The nanobody considered here covers a mostly helical surface of a PTS EIIA type-2 domain-containing protein from Veillonella, where aromatic rings and alanines lie among acidic side chains. The target sequence, which may be one domain of the full protein, is: MKITDLLKPQSILLNASPTNKADAIYTLGDLMDKGGNLSDKAEYLEAVFAREESGSTGLGDGIATPHAKSAGVKEAGLAAMVVPNGVDFEALDGQPSRLFFMIAAPEGAAIM

The starting nanobody is: EVQLVESGGGLVQAGGSLRLSCVASGIDIRNDLMAWYRQPPGNERDWVATIFRKTTWSADSVKGRFTVSRDNAKNTLYLQMNSLEPEDTATYYCWDEANKIWGQGTLVTVSS

Structure prediction before any mutation:
Amino acid sequence: MKITDLLKPQSILLNASPTNKADAIYTLGDLMDKGGNLSDKAEYLEAVFAREESGSTGLGDGIATPHAKSAGVKEAGLAAMVVPNGVDFEALDGQPSRLFFMIAAPEGAAIM
Amino acid sequence: EVQLVESGGGLVQAGGSLRLSCVASGIDIRNDLMAWYRQPPGNERDWVATIFRKTTWSADSVKGRFTVSRDNAKNTLYLQMNSLEPEDTATYYCWDEANKIWGQGTLVTVSS
Repeated sequence: MKITDLLKPQSILLNASPTNKADAIYTLGDLMDKGGNLSDKAEYLEAVFAREESGSTGLGDGIATPHAKSAGVKEAGLAAMVVPNGVDFEALDGQPSRLFFMIAAPEGAAIM
Repeated sequence: EVQLVESGGGLVQAGGSLRLSCVASGIDIRNDLMAWYRQPPGNERDWVATIFRKTTWSADSVKGRFTVSRDNAKNTLYLQMNSLEPEDTATYYCWDEANKIWGQGTLVTVSS
């Protein structure tokens, strides 16, 4: 399985302006849902928010990878978002995050 | 008609507390990302706090003092504001991300 099989054009947003961390995650959830990967967007997003509470997925150098396994995911997928002006994602290096890859997986999937 | 109506604002002395309410009508906010923003006099609208299902996030400036919550039975969002400071003086707005709507705002004035 290649990354291009997981990341569909409709799940990509190249010029986003979320105002905060929660807005960024919610926007990525909408993009994921456009890819047809979710059976329950709200359940998936709740899992992403819960995972984020245990430690930021803002890796530093402007990159963040919000993710979760959830029963609300029917098919593994990716969403991608570019935030040119940056948004505070509580990254490990304290810098704003600008490139986002959100990862969705069904429960029991090995790819998370 | 979809609308959000804030209430609970007023004049309070520094160190005091207020609880703001945002009653939603025409929509069910249970699975929506809901937020509080504030606009200090002469300034831009700033993010305050966000709730999605059981997960909450707050701006650093209000962390530990303000608590966002909701009552699904009343379709109502709350902001409990404690240890108020003069810098908290602003018009407070409720926001529903899914429907892209604002409430009318409720004014909070904190005197020293």

Residues are numbered sequentially along each chain, without an antibody numbering scheme. The target site takes in loop residues Thr19 and Asn20, a helical stretch from Ala22 to Thr27, and another from Ala42 to Glu53. The binder meets it mainly through CDR2, with further contacts from CDR1, CDR3 and the framework. All structures and binding effects described here are computed, and only experiments could confirm them. Each step mutates the incumbent, the best design so far, and is compared with it.

## Step 1: Trp57Phe

With Trp57Phe in the binder's CDR2, predicted binding is greatly improved. The tryptophan lies against target Ala22 and Phe49, and phenylalanine keeps both contacts while adding target Lys21. The smaller ring may fit this nonpolar spot more comfortably, although one added contact hardly explains so large a gain. This variant becomes the incumbent.

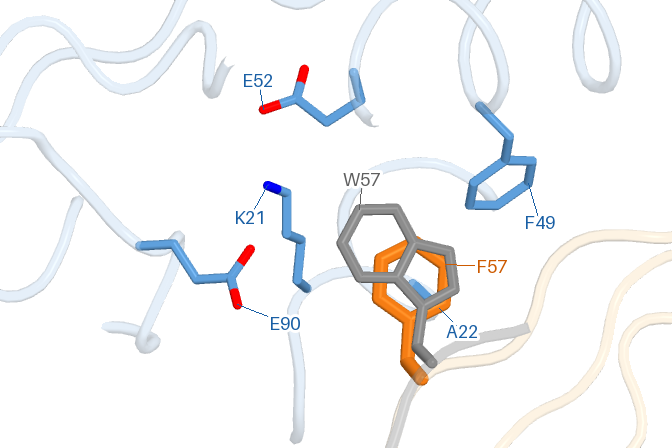
Trp57Phe near target Lys21, Ala22 and Phe49, with the old side chain in gray, the new one in orange and target residues in blue. The close-ups each come from a single predicted structure, whose polar contacts are dashed; the text goes by what most predictions agree on, which may be fewer bonds.

## Step 2: Arg53Trp

The CDR2 mutation Arg53Trp is predicted to bind far worse. In the incumbent, the arginine rests against target Ala42 and Glu46 and forms a salt bridge with the latter. The variant cannot be placed reliably on the target, so its contacts are unknown. Lost charge and added ring bulk are both plausible causes, and Arg53 stays.

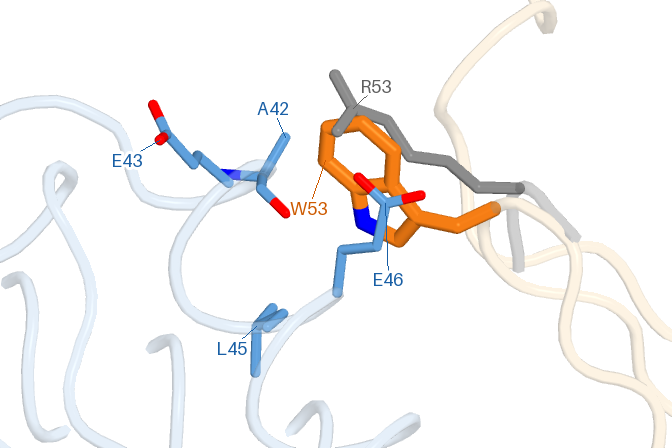
Arg53Trp laid onto the incumbent's pose, with target Ala42, Glu43, Leu45 and Glu46.

## Step 3: Arg53Phe

Arg53Phe, at the same binder position, is also expected to hurt severely. Phenylalanine is smaller than tryptophan but equally unable to form the salt bridge to target Glu46, and again no dependable binding geometry emerges. A smaller ring is no remedy, and the mutation is dropped.

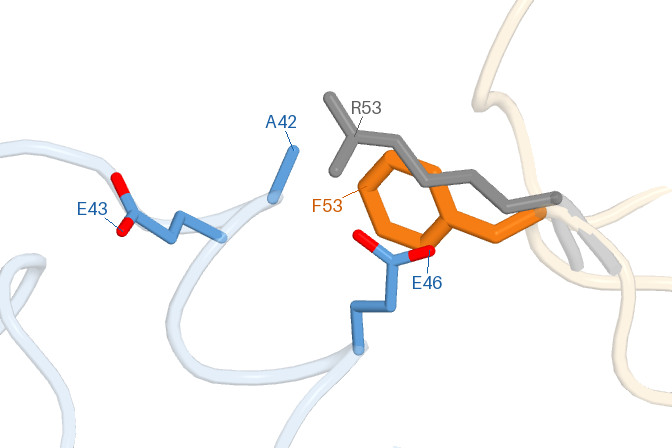
Arg53Phe superimposed on the incumbent's pose, beside target Ala42, Glu43 and Glu46.

## Step 4: Arg53Leu

Predicted binding is sharply reduced by Arg53Leu in the binder. Leucine could in principle mimic the nonpolar stem of arginine against target Ala42, yet the placement of this variant is uncertain too. Aromatic and aliphatic replacements fare alike, which suggests that this acidic edge of the target needs the charged, hydrogen-bonding tip. The incumbent is retained.

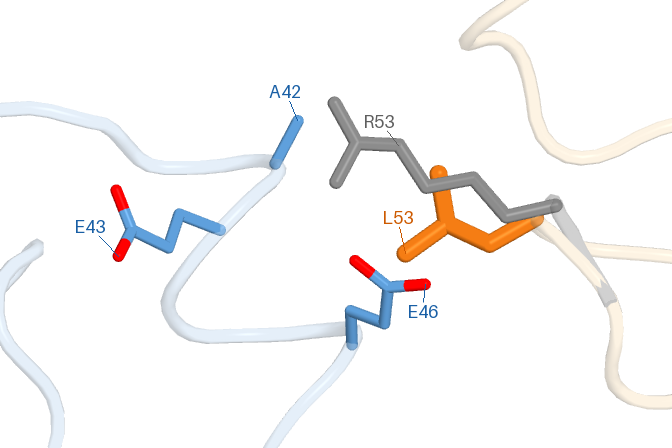
Arg53Leu laid onto the incumbent's pose, near target Ala42, Glu43 and Glu46.

## Step 5: Lys54His

The neighboring CDR2 mutation, Lys54His, is predicted to bind much worse. The lysine only grazes target Glu46, and the histidine variant has no trustworthy modelled position. So slight a contact does not account for the loss. Lysine may attract the acidic surface from a distance or support the shape of the loop, and it is kept.

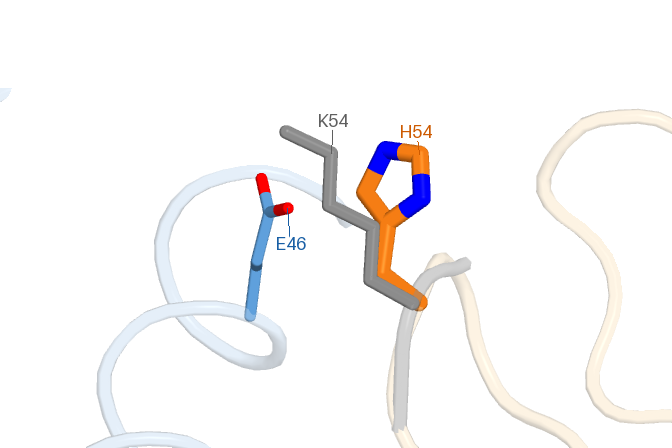
Lys54His overlaid on the incumbent's pose, with target Glu46.

## Step 6: Leu33Phe

Leu33Phe in CDR1 is expected to hurt binding badly. The leucine sits against target Ala22 and Tyr26, whereas phenylalanine touches Tyr26 and Phe49 and the whole binder shifts. Binder Trp47 gains a contact with target Ala22, and binder Thr55 a hydrogen bond to target Glu46. However, binder Asn31, Tyr37 and Thr50 lose their respective contacts with target Ala42, Thr19 and Ala22. The ring is probably too large for the original arrangement, and Leu33 remains.

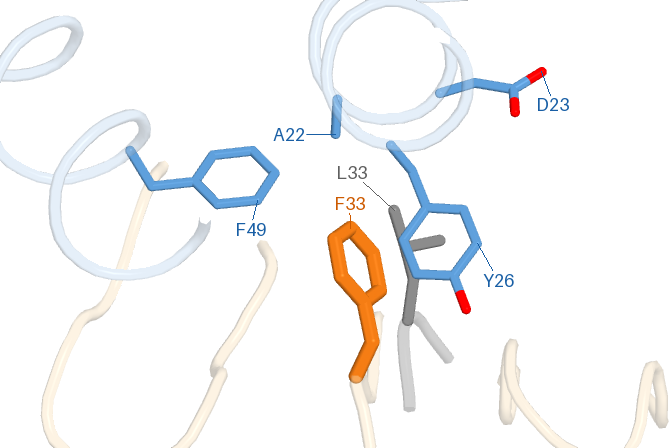
Leu33Phe with target Ala22, Asp23, Tyr26 and Phe49.

## Step 7: Thr55Leu

For Thr55Leu in CDR2, predicted binding is greatly reduced. Threonine contacts both Phe49 and Glu53 of the target, while leucine retains only Phe49. A purely nonpolar side chain can cover the ring but has no hydrogen-bond donor to offer the nearby carboxylate, which may explain the loss. The incumbent stands.

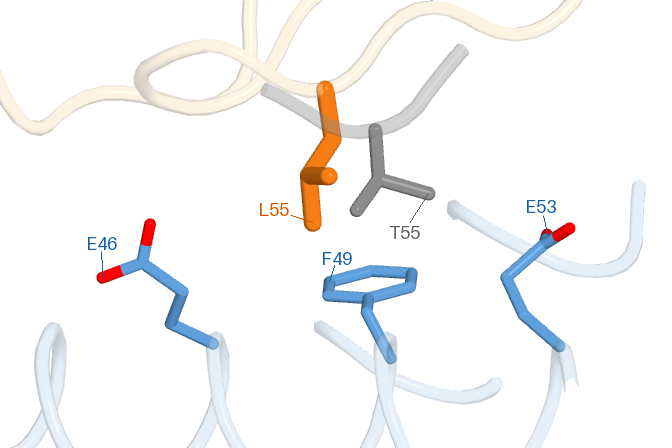
Thr55Leu beside target Glu46, Phe49 and Glu53.

## Step 8: Ala98Val

The CDR3 variant Ala98Val is predicted to bind worse. Alanine just brushes target Tyr26, and valine makes fuller contact with it, so the contacts alone do not explain the result. A side chain branched close to the backbone may strain the short loop. Ala98 is retained.

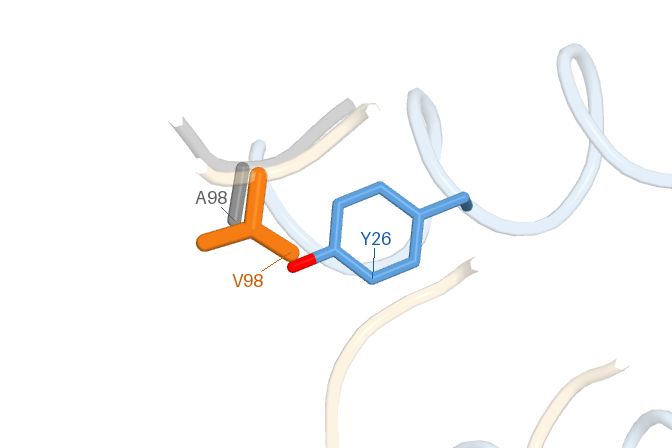
Ala98Val next to target Tyr26.

## Step 9: Glu97Lys

Predicted binding is improved by Glu97Lys in CDR3. The glutamate lies against target Tyr26 but puts a negative charge close to target Asp23. Lysine preserves the Tyr26 contact, forms a salt bridge with Asp23 and donates a hydrogen bond to target Thr27. The gain could come from relieving the repulsion, from the new interactions, or from both. Lys97 joins Phe57 in the incumbent.

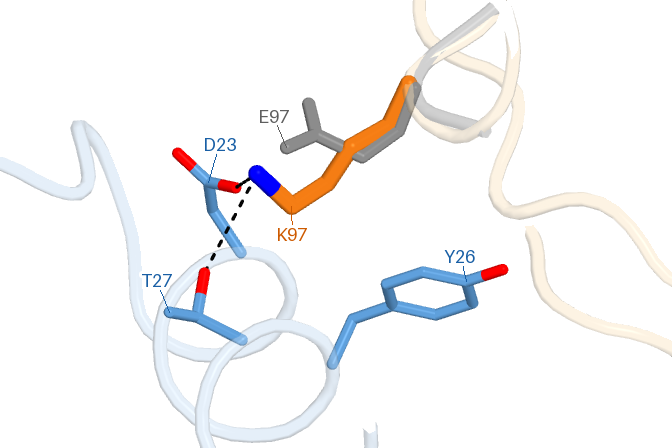
Glu97Lys with target Asp23, Tyr26 and Thr27.

## Step 10: Lys97Met

Lys97Met, at the same CDR3 position, leaves predicted binding essentially unchanged. Methionine still touches target Asp23 and Tyr26 but gives up the salt bridge and the hydrogen bond to target Thr27. Meanwhile, framework Tyr37 gains a hydrogen bond to target Asp23, which may compensate. Since a neutral residue does about as well, much of the previous gain probably comes from removing the negative charge. Lys97 stays in place.

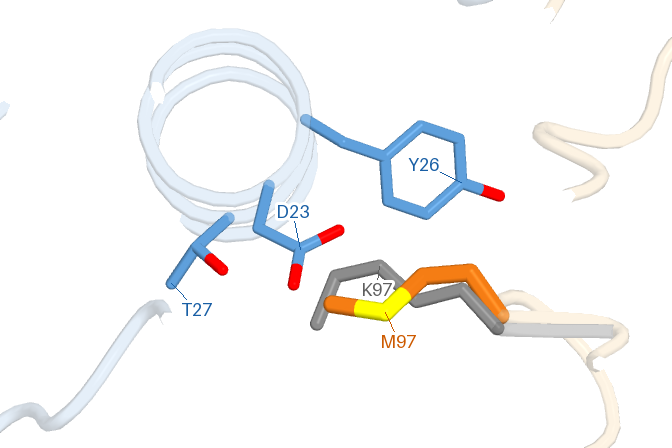
Lys97Met near target Asp23, Tyr26 and Thr27.

## Step 11: Arg53Trp

Applied to the incumbent that now carries Lys97, Arg53Trp is again predicted to bind far worse. The arginine's salt bridge to target Glu46 is no longer possible, and the complex cannot be modelled with confidence. Positive charge added in CDR3 does not appear to make up for its removal here, so Arg53 is kept.

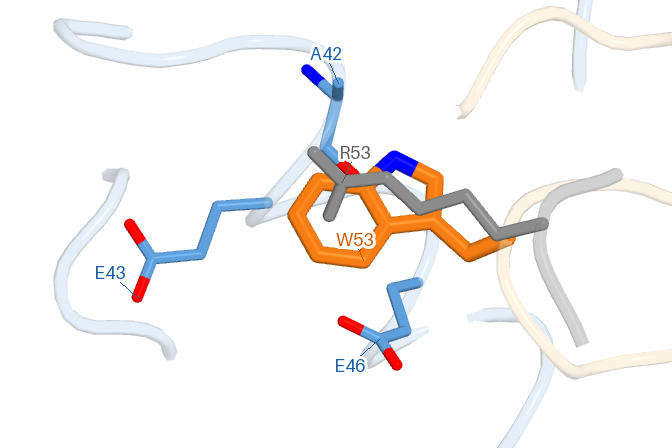
Arg53Trp with target Ala42, Glu43 and Glu46.

## Step 12: Phe57Arg

Phe57Arg in CDR2 is expected to hurt greatly. The phenylalanine lies against target Lys21, Ala22 and Phe49, while the arginine variant yields no reliable pose. A long, charged side chain is probably ill suited to this largely nonpolar spot beside a lysine, even though the target is acidic nearby. The mutation is not carried forward.

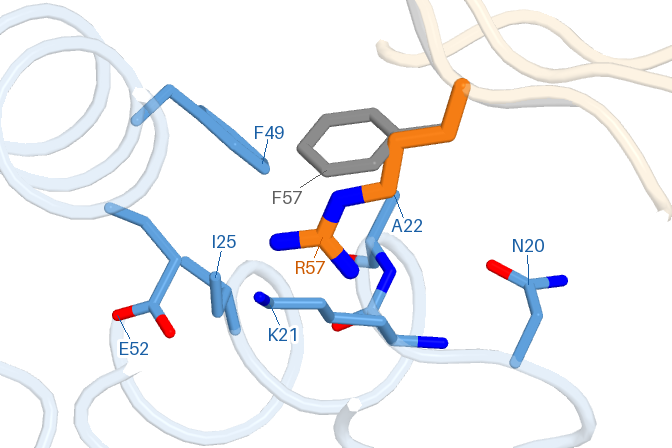
Phe57Arg laid onto the incumbent's pose, among target Asn20, Lys21, Ala22, Ile25, Phe49 and Glu52.

## Step 13: Phe57Leu

With Phe57Leu in the binder, predicted binding is reduced. Leucine keeps all three contacts of the ring and also reaches target Glu52 and Glu53. Elsewhere, binder Leu33 trades target Ala22 for Phe49, binder Trp47 gains target Lys21, and binder Asn31 loses target Ala42. The hydrogen bond from binder Tyr37 moves from target Thr19 to Asn20. This rearrangement may cost more than the extra contacts provide, and Phe57 remains.

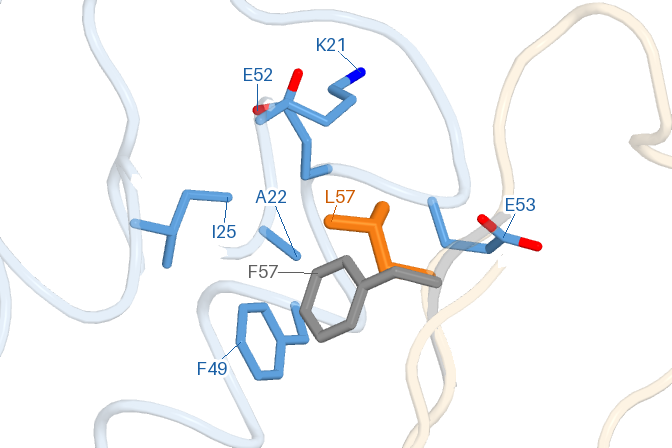
Phe57Leu with the earlier binder laid onto the new pose, showing target Lys21, Ala22, Phe49, Glu52 and Glu53.

## Step 14: Thr55His

The CDR2 variant Thr55His is predicted to bind better. In this incumbent, threonine touches target Phe49 and hydrogen-bonds to target Glu53. Histidine hydrogen-bonds to both Glu46 and Glu53 and lies against Phe49 and Ala50. Binder Arg53 gives up its salt bridge to target Glu46 and pairs with Glu43 instead, while binder Phe57 loses contact with target Lys21. The imidazole seems to suit the site because it combines a flat surface with the hydrogen bonding that leucine lacks. His55 enters the incumbent.

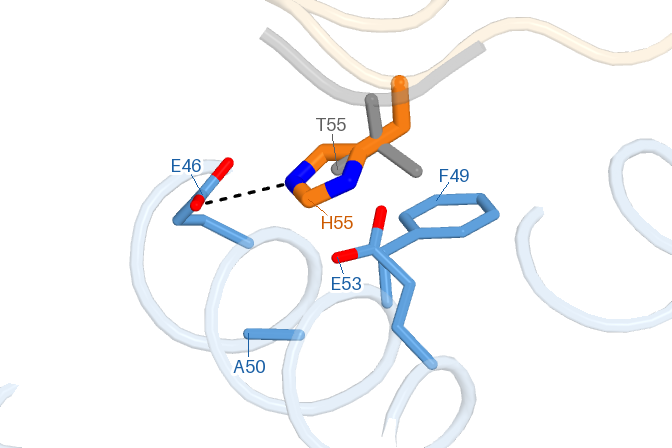
Thr55His with target Glu46, Phe49, Ala50 and Glu53.

## Step 15: Phe52Leu

Predicted binding falls steeply with Phe52Leu in CDR2. The phenylalanine spans both helical stretches, touching target Tyr26, Ala42, Leu45, Glu46 and Phe49, and leucine loses Ala42 and Glu46. Binder Arg53 switches back from target Glu43 to Glu46, binder His55 loses its hydrogen bond to that glutamate, and binder Lys97 loses its close fit against target Thr27. The full ring probably fills the center of the site and steadies the surrounding contacts. Phe52 is kept.

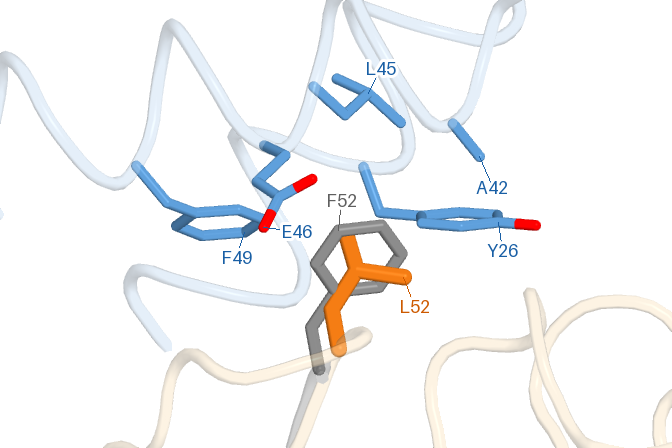
Phe52Leu among target Tyr26, Ala42, Leu45, Glu46 and Phe49.

## Step 16: Leu33Gln

Leu33Gln in CDR1 is predicted to bind much worse. Leucine covers target Ala22 and Tyr26, whereas the glutamine variant cannot be positioned with any certainty. Glutamine is similar in size, so the likely cost is a polar amide against a nonpolar surface. Together with the phenylalanine result, this suggests that both size and hydrophobicity matter here. The incumbent does not change.

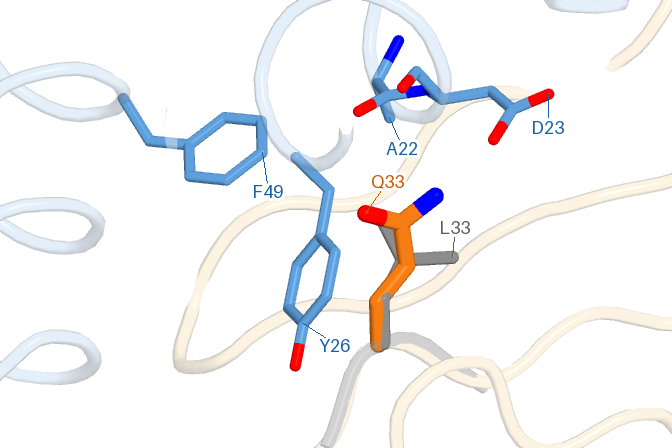
Leu33Gln overlaid on the incumbent's pose, with target Ala22, Asp23, Tyr26 and Phe49.

## Step 17: Asn31Thr

The CDR1 mutation Asn31Thr is expected to hurt binding. Asparagine rests against target Ala42, which threonine scarcely reaches. The shorter, branched side chain may leave this edge of the interface less well covered, and Asn31 stays.

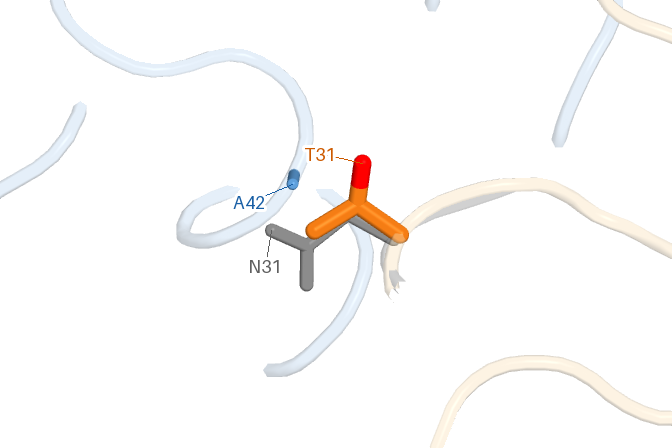
Asn31Thr beside target Ala42.

## Step 18: Phe57Val

Predicted binding is about the same with Phe57Val in CDR2. Valine gives up the ring's contacts with target Ala22 and Phe49 and touches Asn20 instead. Binder Trp47 gains a contact with target Thr19 and binder Thr50 a hydrogen bond to target Asn20, while binder Lys97 sits less closely against target Thr27. The gains along the target loop may offset the losses. A ring is thus not essential here, though the contacts do not clearly explain why valine is tolerated when leucine, in an earlier incumbent, is not. Phe57 is retained.

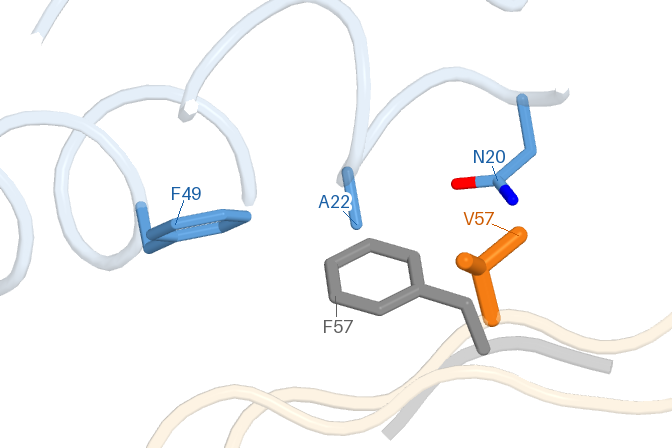
Phe57Val near target Asn20, Ala22 and Phe49.

## The resulting design

The best design overall carries Thr55His, Phe57 in place of Trp57, and Glu97Lys. It has a confidently modelled interface and is predicted to bind far better than the starting nanobody. Its sequence is: EVQLVESGGGLVQAGGSLRLSCVASGIDIRNDLMAWYRQPPGNERDWVATIFRKHTFSADSVKGRFTVSRDNAKNTLYLQMNSLEPEDTATYYCWDKANKIWGQGTLVTVSS

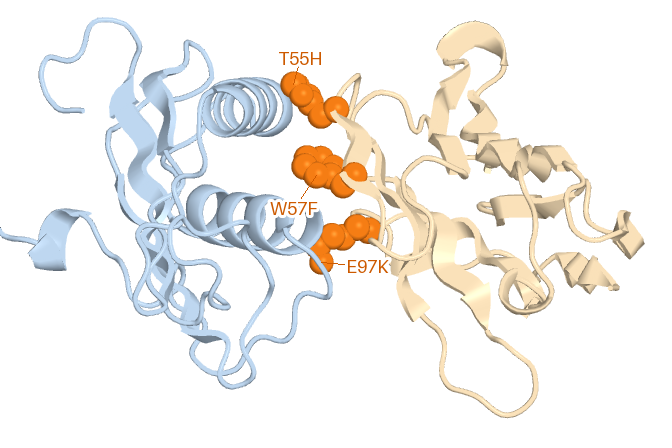
The whole final complex, with the target in pale blue, the binder in pale orange and side chains that differ from the start as orange spheres.

## What the predictions favor on this target

The predictions favor a closely fitted nonpolar center over target Ala22, Tyr26, Leu45 and Phe49. This is supplied by the aromatic ring of binder Phe52 and by Leu33, where both a bulkier and a polar replacement fare poorly. At binder position 57, phenylalanine and valine do comparably well, while tryptophan, leucine and arginine are disfavored.

Around that center, the target's acidic residues favor positive charges and hydrogen-bond donors. Binder Arg53 pairs with target Glu43 or Glu46, Lys54 is preferred to histidine beside it, and His55 links target Glu46 and Glu53. The hydrophobic replacements tried at binder positions 53 and 55 are best avoided. At binder position 97, lysine or methionine is preferred to an acidic residue facing target Asp23.

At the margins, the predictions favor keeping binder Asn31 and Ala98. Binder Tyr37, Trp47 and Thr50 also touch the target but are not varied, so their preferences remain unknown. Throughout, extra contact alone does not ensure better predicted binding, particularly when it displaces interactions elsewhere.